# Designing a minibinder against a glyoxalase

The target is a glyoxalase from Actinomycetota.

Target sequence: MENNITETPSMVWPTLIYNDAPAAIKFLKAVGFTAAIVVPNDEDASVIEHCQLRWPEGGGVMLGTAGRDGNEFSQRPTGGGAVYVVTAGPDQAFERAVAAGASVFRQMEGQDYGGRGGTVADAEGNLWSFGDYRGE

Starting binder: MSLFEELKKELKRAKEIQERFAKTSKFSEEDVKFAEEMLKKMEEYIESPEADKNDKLKLDIMFDLLAAVNQILDNAYGDEFYNIKLYRKLFKR

Backbone model:
């Protein structure tokens, strides 16, 4: 086994925009993400200026509320994101996502490239895939 | 052993707890106790002379431990348990 003295920091962070960012954070926590950083707007706590969620096995995502003044990224359309989460428990993550209200985009099944995978759509249409194929 | 080294030692256990959750969708009462103990020690560390905002390795370890602790406690106590104050002291200047 390659001995990685330090955990490899994430070098790639998918960045998502949500109309209802608090609801998205609650959903992603239920799936298995941890909220490491949540910065609400000072005047309206339902507006999230910046959020970083980590996946416990490695990696993470960033998100914020759509339509914020002075933030050009927040003006982009919502719902077009797709994220693949590698996990030792893909069935369980999928089940937690569905229990938290996601709709099934693609049922858990064996994959041509090995392992198992499935995909859900969150309330705003972003796709979250869970699988145990680690990539090459 | 310094307070930092105590916390660093516990990171392996925190990771094992998160790995078990990935496969069971559950945290035990013992996991919650562990998280509460770690949160208290992390608060003590932040207020101690050991805290070093310029030591990237220390910050990465503390961040990983905080993430695990928050996951466990959010699961146990709901969304009201998020320690933004601890994060701000640890990572903000």
């Amino acid at each position: 086994m390659e001995n990685n003295i330090t955990e490899t920091p994430s070098m790639v962070w998918p960045t998502l925009i949500y109309n209802d960012a608090p609801a998205a954070i609650k959903f992603l926590k239920a799936v298995g993400f941890t909220a490491a950083i949540v910065v609400p707007n000072d005047e309206d706590a339902s507006v999230i200026e910046h959020c970083q969620l980590r996946w416990p096995e490695g990696g993470g995502v960033m998100l914020g509320t759509a339509g914020r003044d002075g933030n050009e990224f927040s003006q982009r359309p919502t719902g077009g994101g797709a994220v693949y989460v590698v996990t030792a428990g893909p069935d369980q993550a999928f089940e937690r996502a569905v229990a938290a209200g996601a709709s099934v985009f693609r049922q858990m099944e064996g994959q041509d490239y090995g392992g198992r995978g499935g995909t859900v759509a969150d309330a705003e249409g972003n796709l979250w895939s869970f699988g145990d194929y680690r990539g090459e | 052993m310094s307070l930092f080294e105590e916390l660093k030692k516990e990171l392996k256990r925190a990771k094992e707890i998160q790995e078990r959750f990935a496969k069971t969708s559950k945290f035990s009462e013992e996991d919650v106790k562990f998280a509460e103990e770690m949160l208290k020690k992390m608060e003590e560390y932040i207020e101690s002379p050991e805290a070093d905002k310029n030591d990237k390795l220390k910050l990465d370890i503390m961040f990983d431990l905080l993430a695990a602790v928050n996951q466990i406690l959010d699961n146990a106590y709901g969304d009201e348990f998020y320690n933004i104050k601890l994060y701000r002291k640890l990572f903000k200047r």

The structures and effects described here are a model's predictions, plausible but untested by experiment.

## The contacts around target K29, T34 and R96

The first variant changes the binder by D74->S, on helix 3, where the aspartate forms a salt bridge with target K29. Predicted affinity is lower, so the starting design remains the incumbent, the best design so far. The model cannot place the variant reliably, perhaps because a short, neutral serine cannot replace the charge pair.

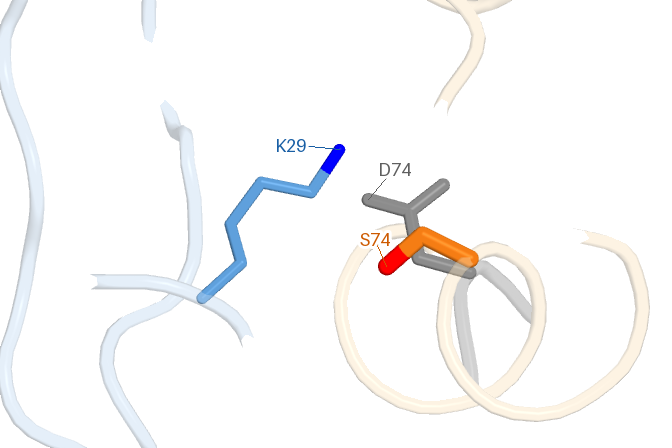
D74->S beside target K29, with the old side chain in gray, the new one in orange and the target in blue. The close-ups each come from a single predicted structure, whose polar contacts are dashed; a bond that most other predictions lack is treated as absent in the text.

On helix 1, K23->E replaces a lysine that rests against target A88. The result is a predicted loss. No dependable binding geometry emerges, and a negative charge may be unwelcome on this patch.

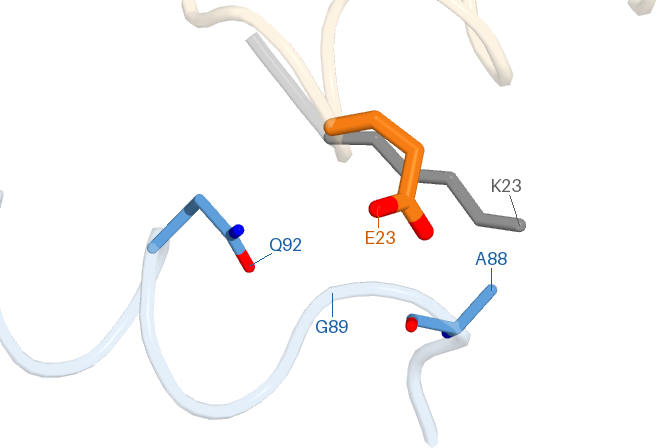
K23->E with target A88, G89 and Q92.

S25->N alters a loop serine that lies against target R96 and hydrogen bonds to it. The modelled interface deteriorates, and the binder's position becomes uncertain. Asparagine can also form hydrogen bonds, but its larger amide may not fit where the hydroxyl does.

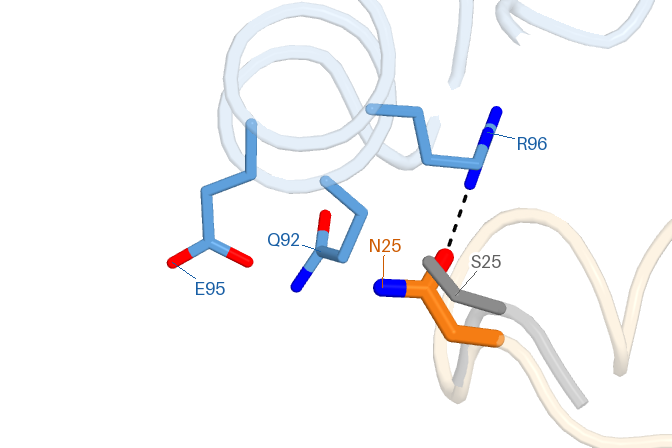
S25->N with target Q92, E95 and R96.

F21->M and D64->E come together. F21, on helix 1, leans on target R96, while D64, on helix 3, forms a salt bridge with target R54 near the like-charged target E7. Predicted affinity falls. Both changes keep the general chemistry while altering shape, but without a trustworthy pose neither can be singled out.

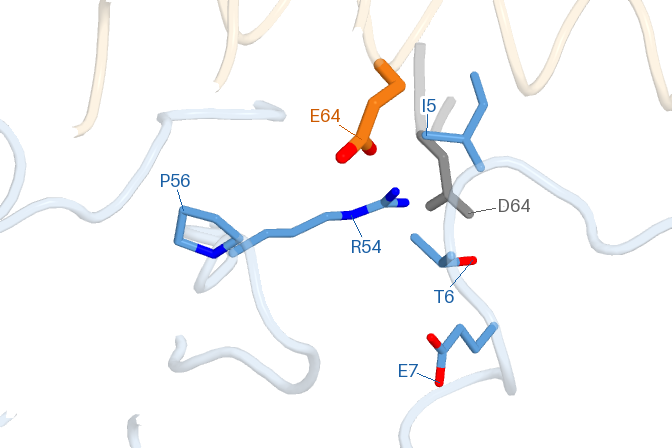
D64->E with target E7, R54 and their neighbors.

Q71->Y replaces a helix 3 glutamine that hydrogen bonds to the backbone of target G32 and touches target T34. This is a predicted loss, with no clear placement of the binder. A bulky ring probably cannot reproduce the amide's approach to the backbone.

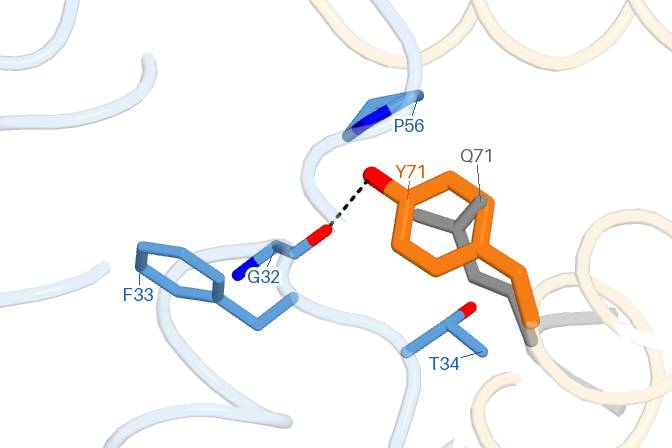
Q71->Y with target G32, F33, T34 and P56.

F21->D exchanges the ring beside target R96 for an acid. Predicted affinity is lower, and the pose is unresolved. Although aspartate could in principle pair with arginine, this position seems to prefer a broad nonpolar face.

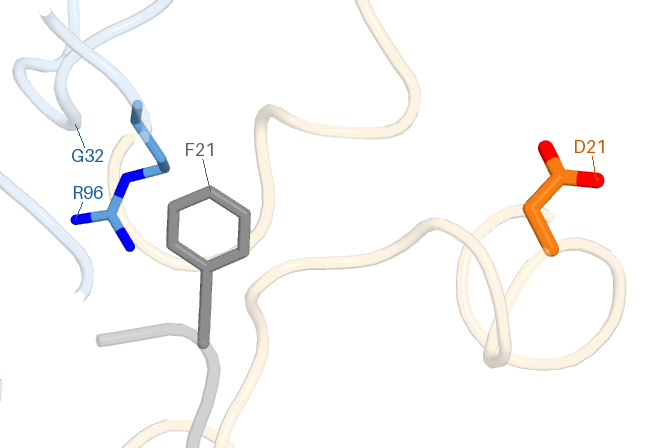
F21->D, overlaid on the incumbent's pose, with target G32 and R96.

D74->L puts a hydrophobic side chain in place of the partner of target K29. The modelled interface deteriorates, leaving no reliable arrangement. Leucine and serine differ greatly yet both lose, which suggests that the negative charge is what matters.

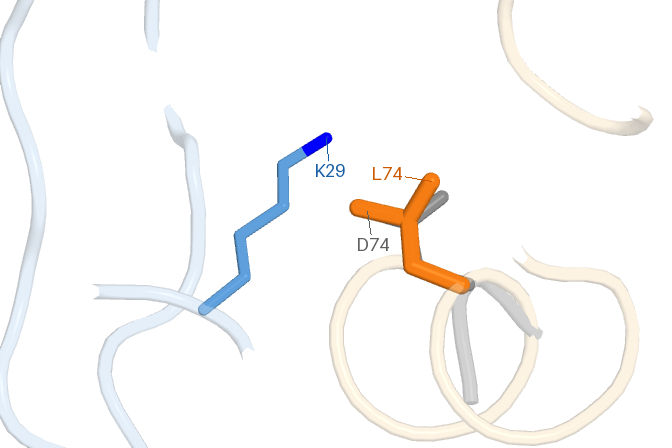
D74->L, overlaid on the incumbent's pose, with target K29.

The next variant pairs K15->D with S25->N. K15, on helix 1, forms a salt bridge with target E7, and S25 hydrogen bonds to target R96. The pair gives a predicted loss and an uncertain pose. D15 might repel target E7, but S25->N already loses alone, so the cost of the charge reversal is unknown.

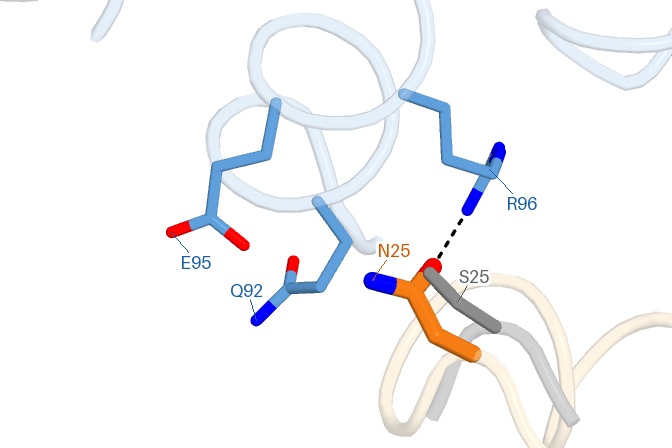
S25->N in the double variant, with target Q92, E95 and R96.

## The surface near target P56 and A88, and the periphery

A22->L enlarges a helix 1 alanine that only grazes target E57, T87, G89, Q92 and R96. Predicted affinity is higher, and this variant becomes the incumbent. L22 nestles against target W55, P56 and E57, while its backbone hydrogen bonds to target R96. Leucine likely fills space that alanine leaves empty.

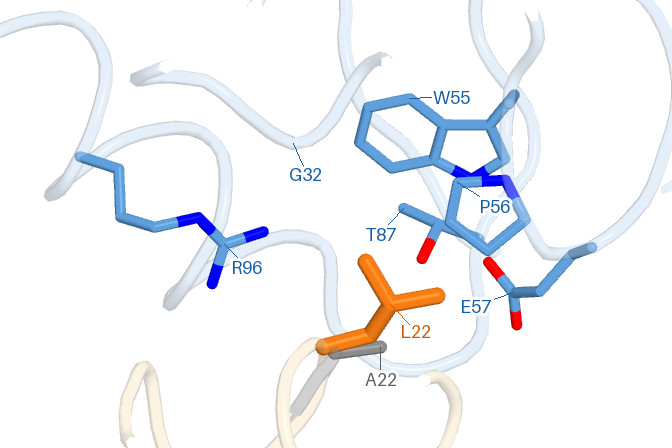
A22->L with target W55, P56, E57 and R96.

L57->K, on helix 3, comes with I84->E, on helix 4. L57 has no lasting contact with the target, and I84 just brushes target V38 and P40. The modelled interface improves, and both changes are carried forward. Neither new residue engages the target consistently. Elsewhere, the binder's loop residue D79 gains packing and a salt bridge with target K26, plus a backbone hydrogen bond to target K29, and binder D64 no longer sits close to target E7. The benefit may be indirect, and cannot be assigned to either change.

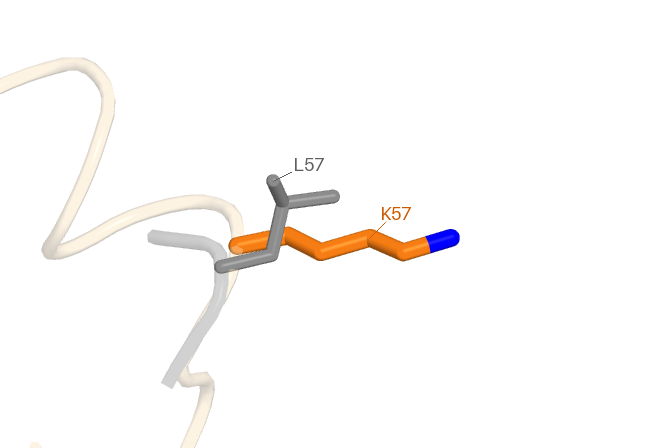
L57->K, with no target residue near enough to be drawn.

L22->A trims the side chain lying against target W55, P56 and E57. The predicted loss is large. Alanine again makes only glancing contacts, and a new backbone hydrogen bond from binder F21 to target R96 does not compensate. The reversal supports the idea that leucine's bulk anchors this patch.

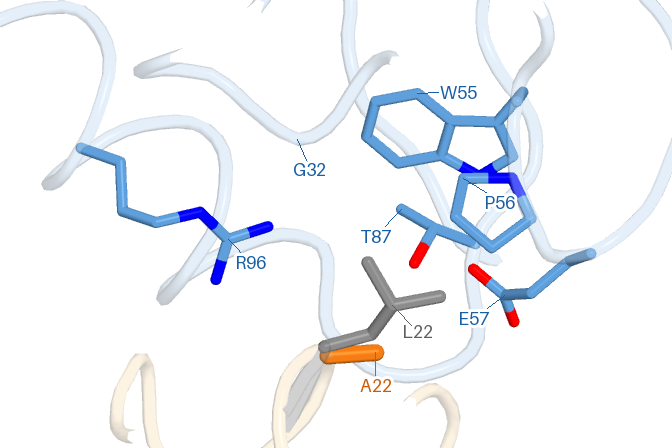
L22->A with target W55, P56, E57 and R96.

K23->E is now tried on the current incumbent, where the lysine still touches target A88. Predicted affinity drops. Glutamate keeps that contact, but binder D79 loses its interactions with target K26 and its backbone hydrogen bond to target K29. Since local packing survives, charge is a plausible cause, though the contacts do not show how it acts.

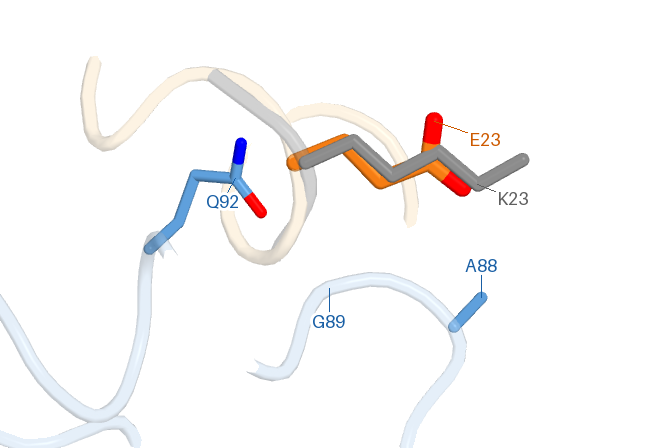
K23->E beside target A88, G89 and Q92.

## The target's N-terminal loop and the faces of helices 1 and 3

K12->Y and A67->D are made together. K12, on helix 1, has no persistent partner, and A67, on helix 3, lightly touches target T34. The outcome is a predicted gain, and the variant takes over as incumbent. Y12 lies against target N3 and I5, while D67 meets target T34 and forms a salt bridge with target R54. Binder D79 gives up its contacts with target K26 and its backbone bond to target K29, so those appear dispensable. Added aromatic surface, the new charge pair or both could explain the gain.

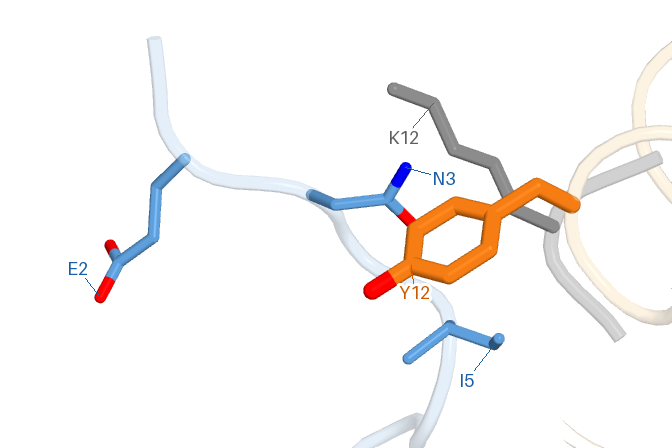
K12->Y with target E2, N3 and I5.

L11->T and L22->M both alter helix 1, where L11 contacts target I5 and L22 sits against target W55, P56 and E57. Predicted affinity is essentially unchanged, and the incumbent stays. T11 lets go of the target, and binder Y12 trades target I5 for target N4. M22 keeps leucine's packing partners and adds target G32, but lacks the backbone bond to target R96. Flexible methionine seems an acceptable filler, although the two changes could be offsetting each other.

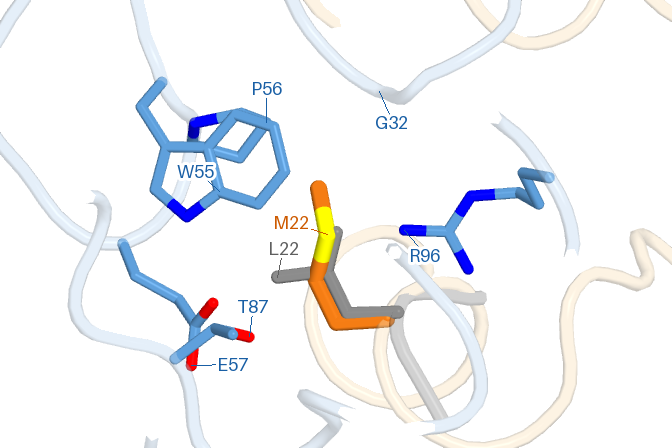
L22->M with target G32, W55, P56, E57 and R96.

K23->L removes the charge from the side chain beside target A88. The modelled interface improves, making this the incumbent. Leucine keeps the contact with target A88. Farther away, binder Y12 gains a hydrogen bond to target N3, binder K57 a salt bridge with target E2, and binder F63 a contact with target I37. Lysine, glutamate and leucine all reach the same alanine, so their order probably reflects a preference for nonpolar surface, with an acid least suitable.

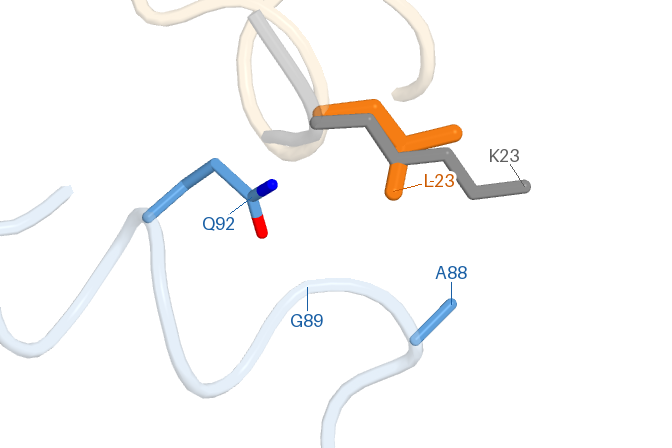
K23->L with target A88, G89 and Q92.

On helix 3, D60->E accompanies D74->T. D60 only skims target T6, whereas D74 lies against target K29 in a salt bridge. Predicted affinity is lower. Neither new residue holds a target contact, binder K57 loses its bridge to target E2, and binder D79 loses its intermittent contact with target K26. Binder Y82 picks up packing and a backbone hydrogen bond at target A35, and the bridge from binder D67 to target R54, which comes and goes, reappears. Losing the charge at position 74 is the likeliest cause, given the serine and leucine variants, though D60->E may contribute.

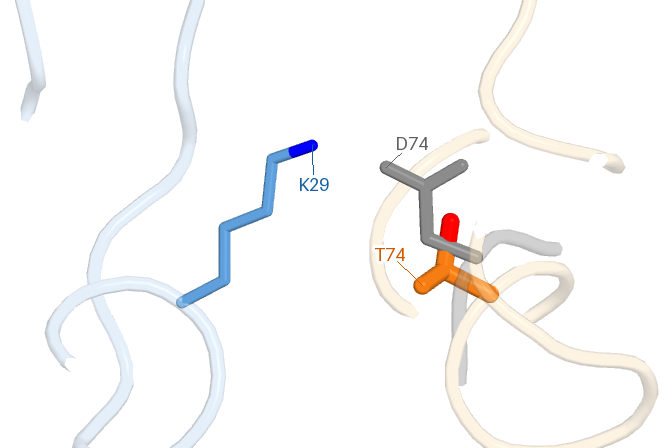
D74->T with target K29.

L22->I substitutes an isomer for the leucine against target W55, P56 and E57. Predicted affinity is far lower, and the model finds no convincing pose. Size and hydrophobicity hardly differ, so shape is the probable reason: isoleucine branches next to the backbone, which may spoil the fit or strain the helix.

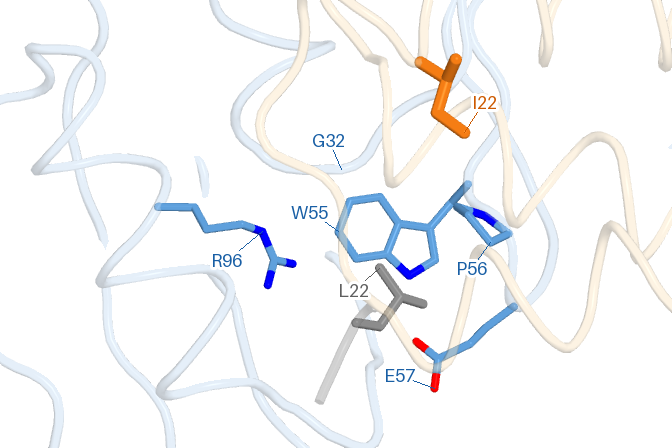
L22->I, overlaid on the incumbent's pose, with target W55, P56, E57 and R96.

## The interface as a whole

The best design carries K12->Y, A22->L, K23->L, L57->K, A67->D and I84->E. Its predicted affinity is far higher than that of the start, and its interface is modelled with confidence.

Final binder: MSLFEELKKELYRAKEIQERFLLTSKFSEEDVKFAEEMLKKMEEYIESPEADKNDKKKLDIMFDLLDAVNQILDNAYGDEFYNEKLYRKLFKR

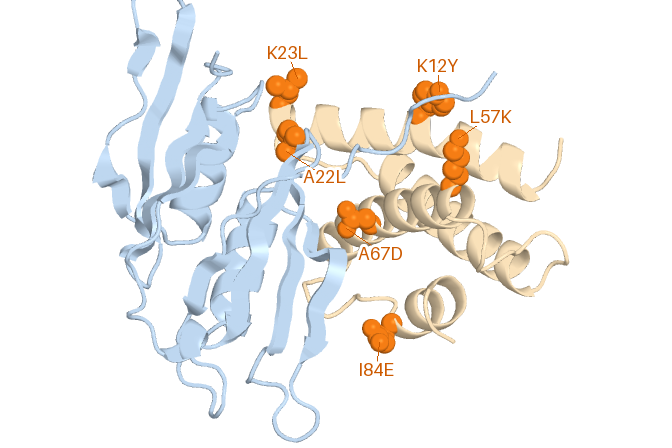
The final complex, with the target in pale blue, the binder in pale orange and the side chains that differ from the start as orange spheres.

The predictions favor nonpolar side chains along helix 1. The clearest case is leucine at binder position 22, against target W55, P56 and E57, with methionine a possible substitute. It is flanked by phenylalanine at 21, on target R96, and leucine at 23, on target A88. Among polar contacts, they favor serine at binder position 25 for target R96, glutamine at 71 for the backbone of target G32, and aspartate at 74 for target K29.

Binder Y12 with D67, and K57 with E84, are favored as pairs, with their separate roles unresolved. The salt bridges from binder K15 to target E7 and from binder D64 to target R54 persist in the final design, as does the packing of binder F63 against target A36 and R54, but none is tested alone.

The predictions argue against alanine or isoleucine at binder position 22, an acid at 21 or 23, asparagine at 25, tyrosine at 71 and an uncharged residue at 74.